The target, a methyltransferase from Candidatus Curtissbacteria: MYDKADKVLDQIESLQKDTFFPLIGPEKGQVLARMVAMAKPKLILEIGTLVGYSAILMAKYLPENGRIITCEIDKKSALEASRNVSLAGFSNKIQIIVGDAKKTIKNIKEQIDLLFLDAAKEEYLKYLKLAEPNLKLKGLVVADNVKIFKGNMEDFLDYVRNSGKYKSETFDFGQDAVEVSIKL

The starting design, a 66-residue minibinder: NDDDDEDEALLYFVKLYFLLKNGYSEKELKEYFEKALKVLGTKEKVFKNMREYGFSEEEIEKFKKF

In silico complex, binder last:
Amino acid sequence: MYDKADKVLDQIESLQKDTFFPLIGPEKGQVLARMVAMAKPKLILEIGTLVGYSAILMAKYLPENGRIITCEIDKKSALEASRNVSLAGFSNKIQIIVGDAKKTIKNIKEQIDLLFLDAAKEEYLKYLKLAEPNLKLKGLVVADNVKIFKGNMEDFLDYVRNSGKYKSETFDFGQDAVEVSIKL
Amino acid sequence: NDDDDEDEALLYFVKLYFLLKNGYSEKELKEYFEKALKVLGTKEKVFKNMREYGFSEEEIEKFKKF
């Protein structure tokens, strides 16, 4: 049965055709959704909420006790995301925090099972380093746009691929790619 | 085999799912299947994990020849 979360996701996708809301896209979305379903994270920290599309998508596949904290610096986007989250029925699973992601990450004291990076591309390593003390052993780091914006995040990619602290795989969709890394 | 081995193998199962959905060569499937096998130790454990992760029996069948 098509549910209200699916309706909200379709509505956001329809607005994308007429606006400049950068969405993860259906191919990347399937992989993200499957990863959440397989990993069964208790806490996802997302950096870059925008209008809530990825958070809602991930929430569909969370375990019963799973939660998402998502950070958005733009208040207008955060208000739209809050509306979308409510319409999707996920107000009890998704917490939107408005503000500078670096400050938000520092305030998170709970264990993080999955870190999703989809905001300022040049800041990915800084975000990871701040979250890392609370990222669980074998926790996941998912980074979007690693092909299109490779030049903005070379430090992040070198760190997850070559430091020995992570096992990392690139998921190449052609026009863009996602990096998925497991903390060792 | 402990929980750390199963957690490490997760990345290879996500990659196998990705390959099945987005296009693959048999070489790529074998490569990632063998990576999962190396971590988990036996094909029986690999197929058990694939079922727990929601792979269909039709999907699992593709790997029995490896």

The site on the target joins a helix bearing Val31, Arg34, Met35 and Met38 to strands bearing Phe171, Val180 and Ile182, with the charged Lys138, Lys167 and Glu169 alongside. Every structure and every verdict on binding here comes from computation, not measurement. Each round edits the template, meaning the best design so far.

## Round 1: L11E/K15M

In the binder's first helix, Leu11 rests on target residues 167–169, Phe171 and Val180, while Lys15 hydrogen-bonds to the target's Thr170 backbone. True or false: L11E/K15M changes binding very little?

False; predicted binding deteriorates. The binder shifts, with Glu11 forming a salt bridge to target Lys138 and Met15 touching target Glu169. Charging a hydrophobic contact and losing the hydrogen bond may both hurt.

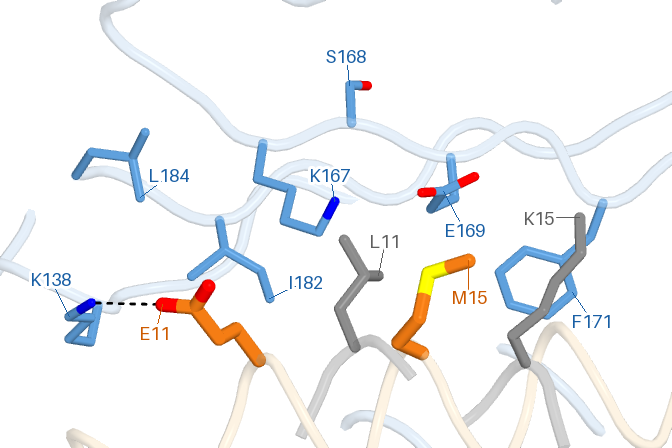
L11E/K15M near target Lys138, Glu169 and Phe171, with old side chains gray, new ones orange and target residues blue. Here and below, any dashes link polar atoms that lie close in one sampled model; the text counts only contacts that most of the models share.

## Round 2: L11I/V14L

Binder Leu11 lies against the strands, and Val14, a turn along, touches target Met35 and Phe171. Is L11I/V14L expected to increase affinity?

Yes, an increase is expected, and this becomes the template. Ile11 trades target Phe171 for Ile182, while Leu14 adds target Val31, Arg34, Met38 and Val180. The longer leucine probably fills the space between helix and strands better, though either edit could be responsible.

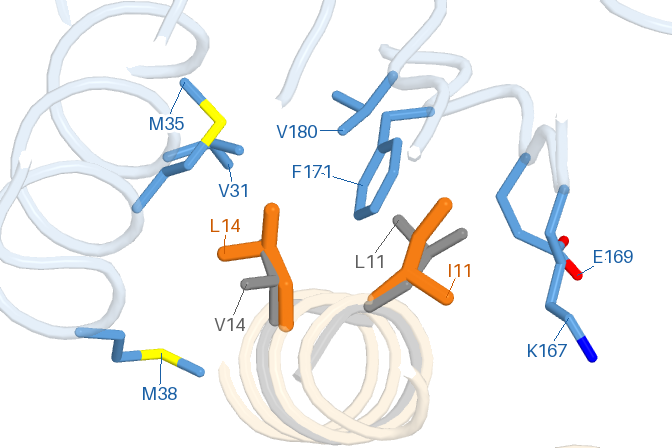
L11I/V14L among target Val31, Met35, Phe171 and Val180.

## Round 3: I11F/L14E

Binder Ile11 and Leu14 now cover the hydrophobic surface from target Ile182 to Val31. Does binding get worse or better with I11F/L14E?

Far worse, by prediction. No reliable bound arrangement emerges, so there are no contacts to inspect. A bulky ring may crowd the strands, and burying glutamate's charge is probably costly.

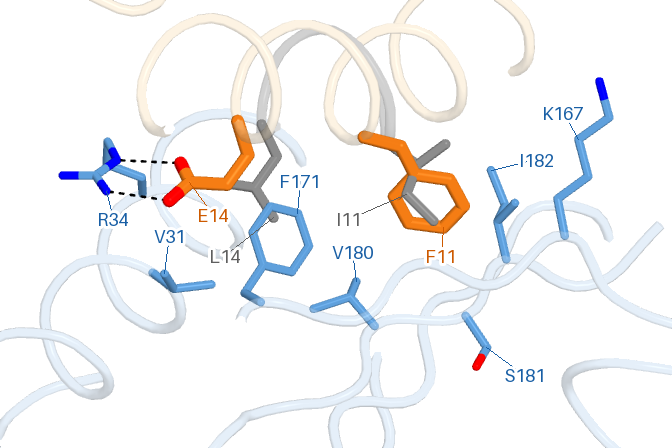
I11F/L14E with target Val31, Phe171, Val180 and Ile182.

## Round 4: L14F/Y32G

Binder Leu14 spans the target's helix and strands, while Tyr32, in the binder's second helix, hydrogen-bonds to target Glu169. True or false: L14F/Y32G leaves binding much as it is?

False; modelled binding weakens. Phe14 reaches target Leu140 but leaves Val31 and Arg34, and Gly32 makes no lasting contact. The ring's fit, the missing hydrogen bond or glycine's tendency to loosen helices could each be the cause.

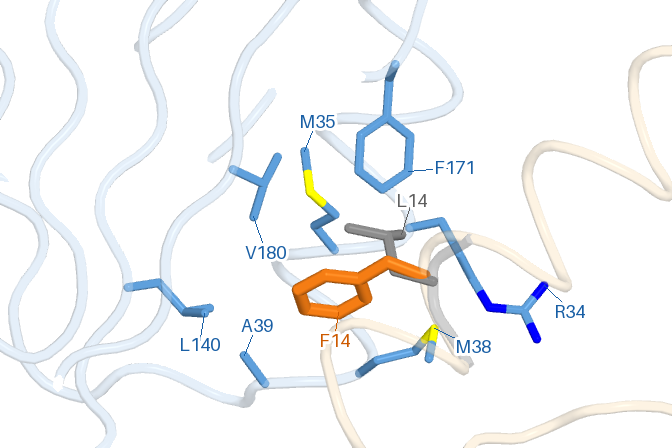
L14F beside target Met35, Met38, Leu140 and Phe171.

## Round 5: E8K/L10M

On the binder's first helix, Glu8 forms salt bridges with target Lys138 and Lys167, and Leu10 touches target Met38 and Ala39. Should E8K/L10M raise affinity?

No; a decrease is expected. Lys8 loses both bridges and puts a positive charge near target Lys138. That likely outweighs anything Met10 gains by reaching target Leu140.

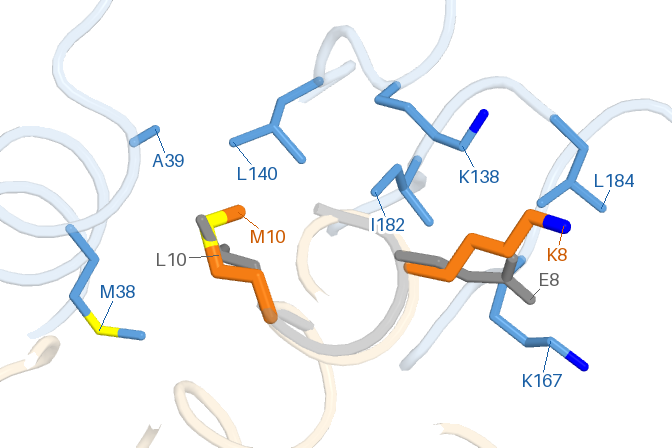
E8K/L10M near target Met38, Lys138, Leu140 and Lys167.

## Round 6: I11L/F18L

Binder Ile11 sits on the strands, and Phe18, two turns on, meets target Phe171 and Phe173. Can you tell whether I11L/F18L makes binding worse or better?

Worse, the prediction says. Leu11 keeps the same partners, but Leu18 gives up target Phe173 for Gln30 and Val31, and binder Leu14 slips off target Val31 and Val180. Lost aromatic packing is a plausible cause, although reversing the earlier L11I may also matter.

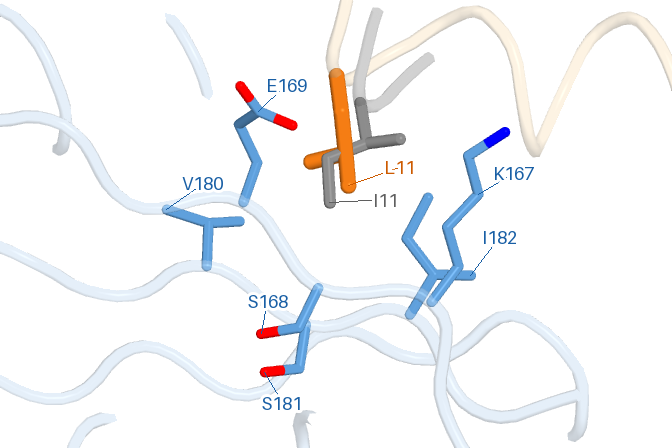
I11L against target Lys167, Glu169, Val180 and Ile182.

## Round 7: M50L/Y53R

In the binder's third helix, Met50 has no regular target partner, while Tyr53 leans on target Met38 and hydrogen-bonds through its backbone to target Arg34. True or false: M50L/Y53R makes little difference?

False; predicted binding improves, and both edits enter the template. Arg53 keeps tyrosine's contacts and adds a hydrogen bond to the target's Met38 backbone. Arginine is a long, flexible donor and may secure this edge, though Leu50 could help from within the binder.

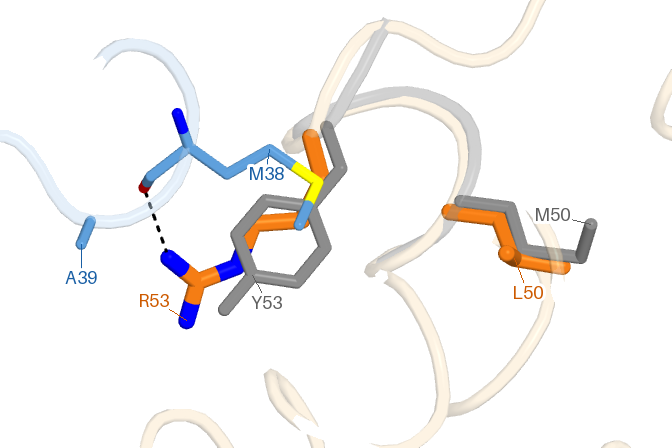
M50L/Y53R near target Met38 and Ala39.

## Round 8: Y17R/K35R

Binder Tyr17, in the first helix, lies against target Arg34, and binder Lys35, in the second, pairs with target Glu169. Is Y17R/K35R expected to strengthen binding?

No; it is expected to weaken it. Arg35 preserves the salt bridge and Arg17 touches target Arg34 and Met38, but binder Leu14 loses target Val31. Setting one arginine against another may be unfavorable.

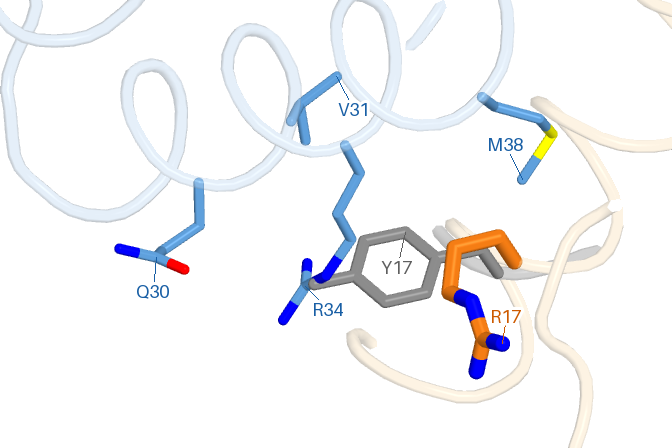
Y17R beside target Val31, Arg34 and Met38.

## Round 9: F13L/N22K

Phe13 and Asn22, in the binder's first helix, only graze target Met38 and Glu27, respectively. Would binding be worse or better with F13L/N22K?

Most likely neither, as computed, so the template stays. Leu13 still skims target Met38, and Lys22 brushes target Asp172. Both positions seem too peripheral to matter much.

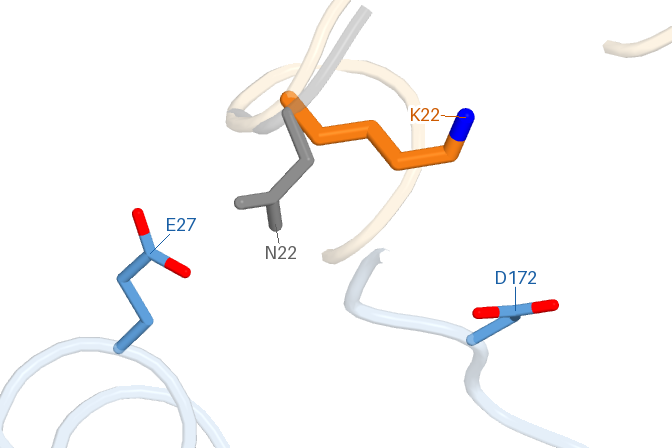
N22K with target Glu27 and Asp172.

## Round 10: D7K/Y17A

Asp7, early in the binder's first helix, touches target Lys138, and binder Tyr17 meets target Arg34. True or false: D7K/Y17A hardly changes binding?

True in the prediction, and the template is retained. Lys7 still touches target Lys138, Ala17 scarcely reaches the target, and binder Phe18 picks up target Val31. Unless the edits offset each other, neither the acid nor the ring appears essential.

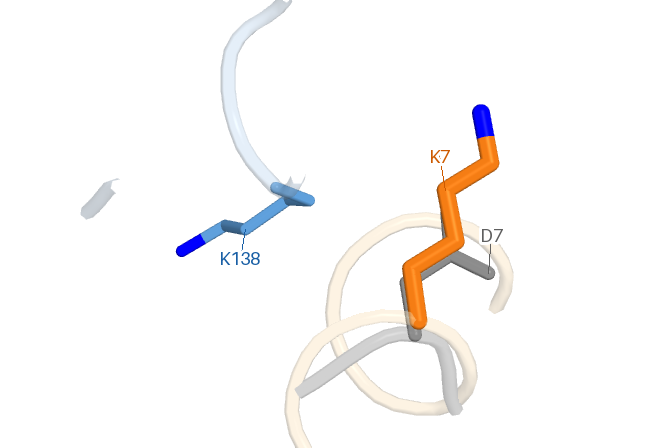
D7K beside target Lys138.

## Round 11: D7K/Y32K

Binder Asp7 again starts against target Lys138, with binder Tyr32 hydrogen-bonded to target Glu169. Is D7K/Y32K expected to increase affinity?

No; about the same affinity is expected, and neither edit is kept. Lys32 forms a salt bridge with target Glu169, plausibly replacing the hydrogen bond. Lys7 approaches the like charge of target Lys136, so a small gain and a small cost might also cancel.

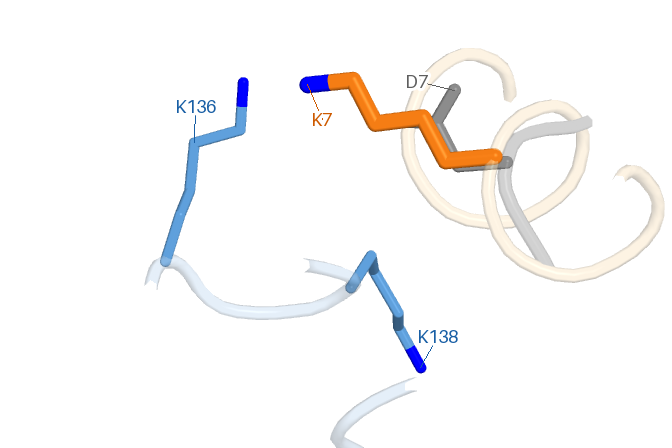
D7K near target Lys136 and Lys138.

## Round 12: I11V/Y17M

Binder Ile11 covers target residues 167–169 and 180–182, while binder Tyr17 rests on target Arg34. Can you tell which way binding moves with I11V/Y17M?

It is predicted to get worse. Val11 loses target Ser168 and Ser181. Met17 adds target Val31 and Met38, but binder Leu14 loses target Val31 and Arg34, and binder Arg53 loses its backbone bond to that arginine. Valine may be too small, or methionine may disturb its neighbors.

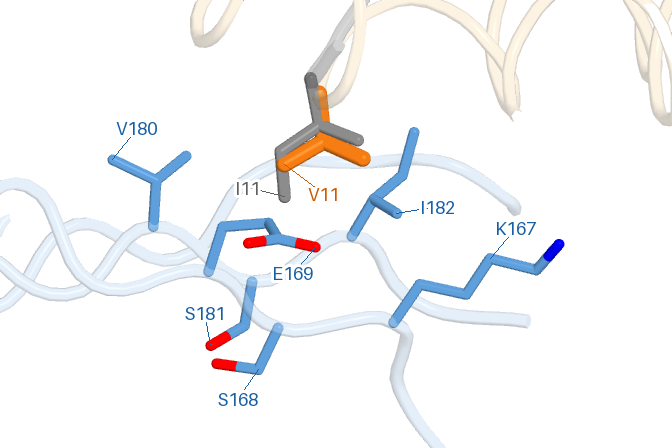
I11V against target Ser168, Val180, Ser181 and Ile182.

## Round 13: Y17N/F55Q

Binder Tyr17 contacts target Arg34, and Phe55, in a binder loop, lightly brushes target Arg34 and Met38. True or false: Y17N/F55Q has little effect?

False; computed binding deteriorates. Both new residues keep the old partners, which explains little. The cost may be indirect, since binder Leu14 loses target Val31 and binder Arg53 again loses its bond to target Arg34.

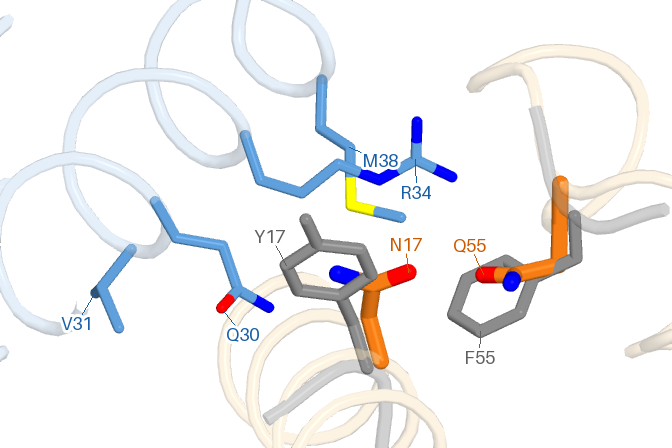
Y17N/F55Q near target Val31, Arg34 and Met38.

## Round 14: E8N/L14Q

Binder Glu8 bridges target Lys138 and Lys167, and binder Leu14 occupies the site's hydrophobic center. Should E8N/L14Q increase affinity?

No; a large decrease is expected. Asn8 exchanges the salt bridges for a hydrogen bond to target Lys138. Gln14 bonds to the target's Val31 backbone but loses target Met38 and Val180. The new bonds probably cannot repay the lost charge pairing and the burial of a polar amide.

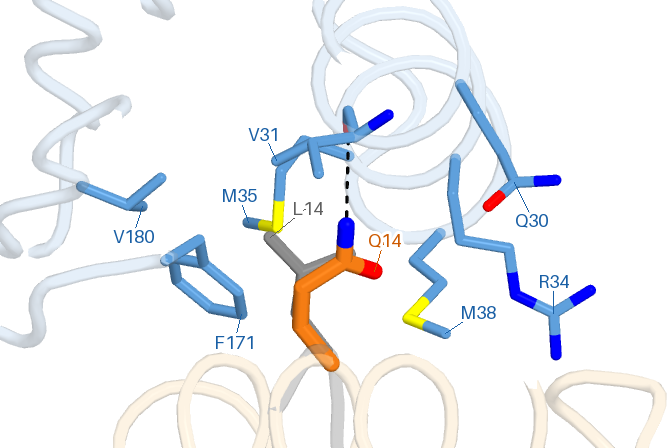
L14Q among target Val31, Met35, Phe171 and Val180.

## Round 15: Y12H/K15E

In the binder's first helix, Tyr12 hydrogen-bonds to target Lys167, and Lys15 to the target's Thr170 backbone. Does Y12H/K15E make binding worse or better?

Much worse, according to the prediction. The binder shifts, and His12 holds no stable contact. Glu15 pairs with target Lys167, which binder Glu8 loses, and sits near target Glu169. Repulsion between acids and the missing tyrosine may together unsettle the interface.

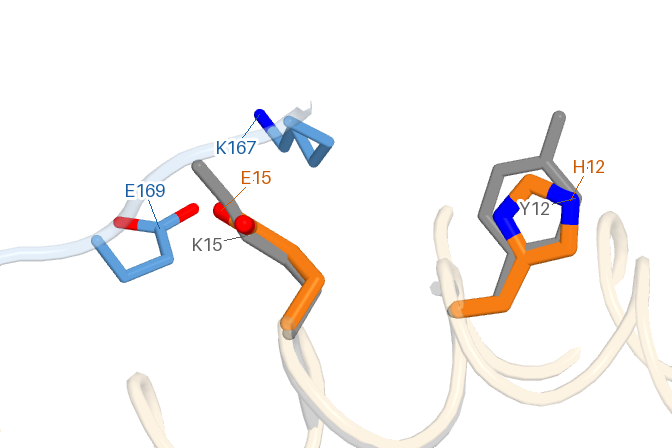
Y12H/K15E near target Lys167 and Glu169, with the old binder laid onto the new pose.

## What the target wants

The best design carries L11I/V14L/M50L/Y53R and is predicted to bind far better than the start: NDDDDEDEALIYFLKLYFLLKNGYSEKELKEYFEKALKVLGTKEKVFKNLRERGFSEEEIEKFKKF

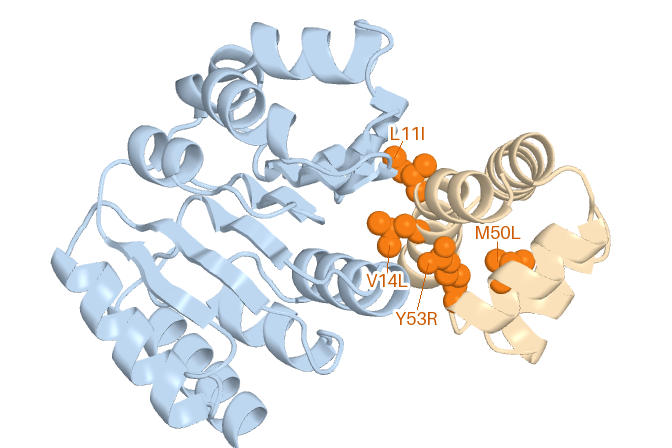
The final complex, with the target pale blue, the binder pale orange and side chains that differ from the start as orange spheres.

The predictions favor a hydrophobic stripe on the binder's first helix: Leu10 on target Met38 and Ala39, Ile11 on the strands, Leu14 between helix and strands, and an aromatic Phe18 against target Phe171 and Phe173.

Around it they favor complementary polar groups. Binder Glu8 pairs with target Lys138 and Lys167, binder Tyr12 and Lys15 hydrogen-bond to the strands, binder positions 32 and 35 offer donors or positive charges to target Glu169, and binder Arg53 bonds to the target's helix. Binder positions 7, 13 and 22 look tolerant, while 17 accepts alanine but fares worse in its other pairings.

Because the edits come in pairs, individual blame remains an inference. Still, the predictions argue against polar or charged residues at binder positions 11 and 14, aromatic rings at either, and charge reversals at 8 or 15.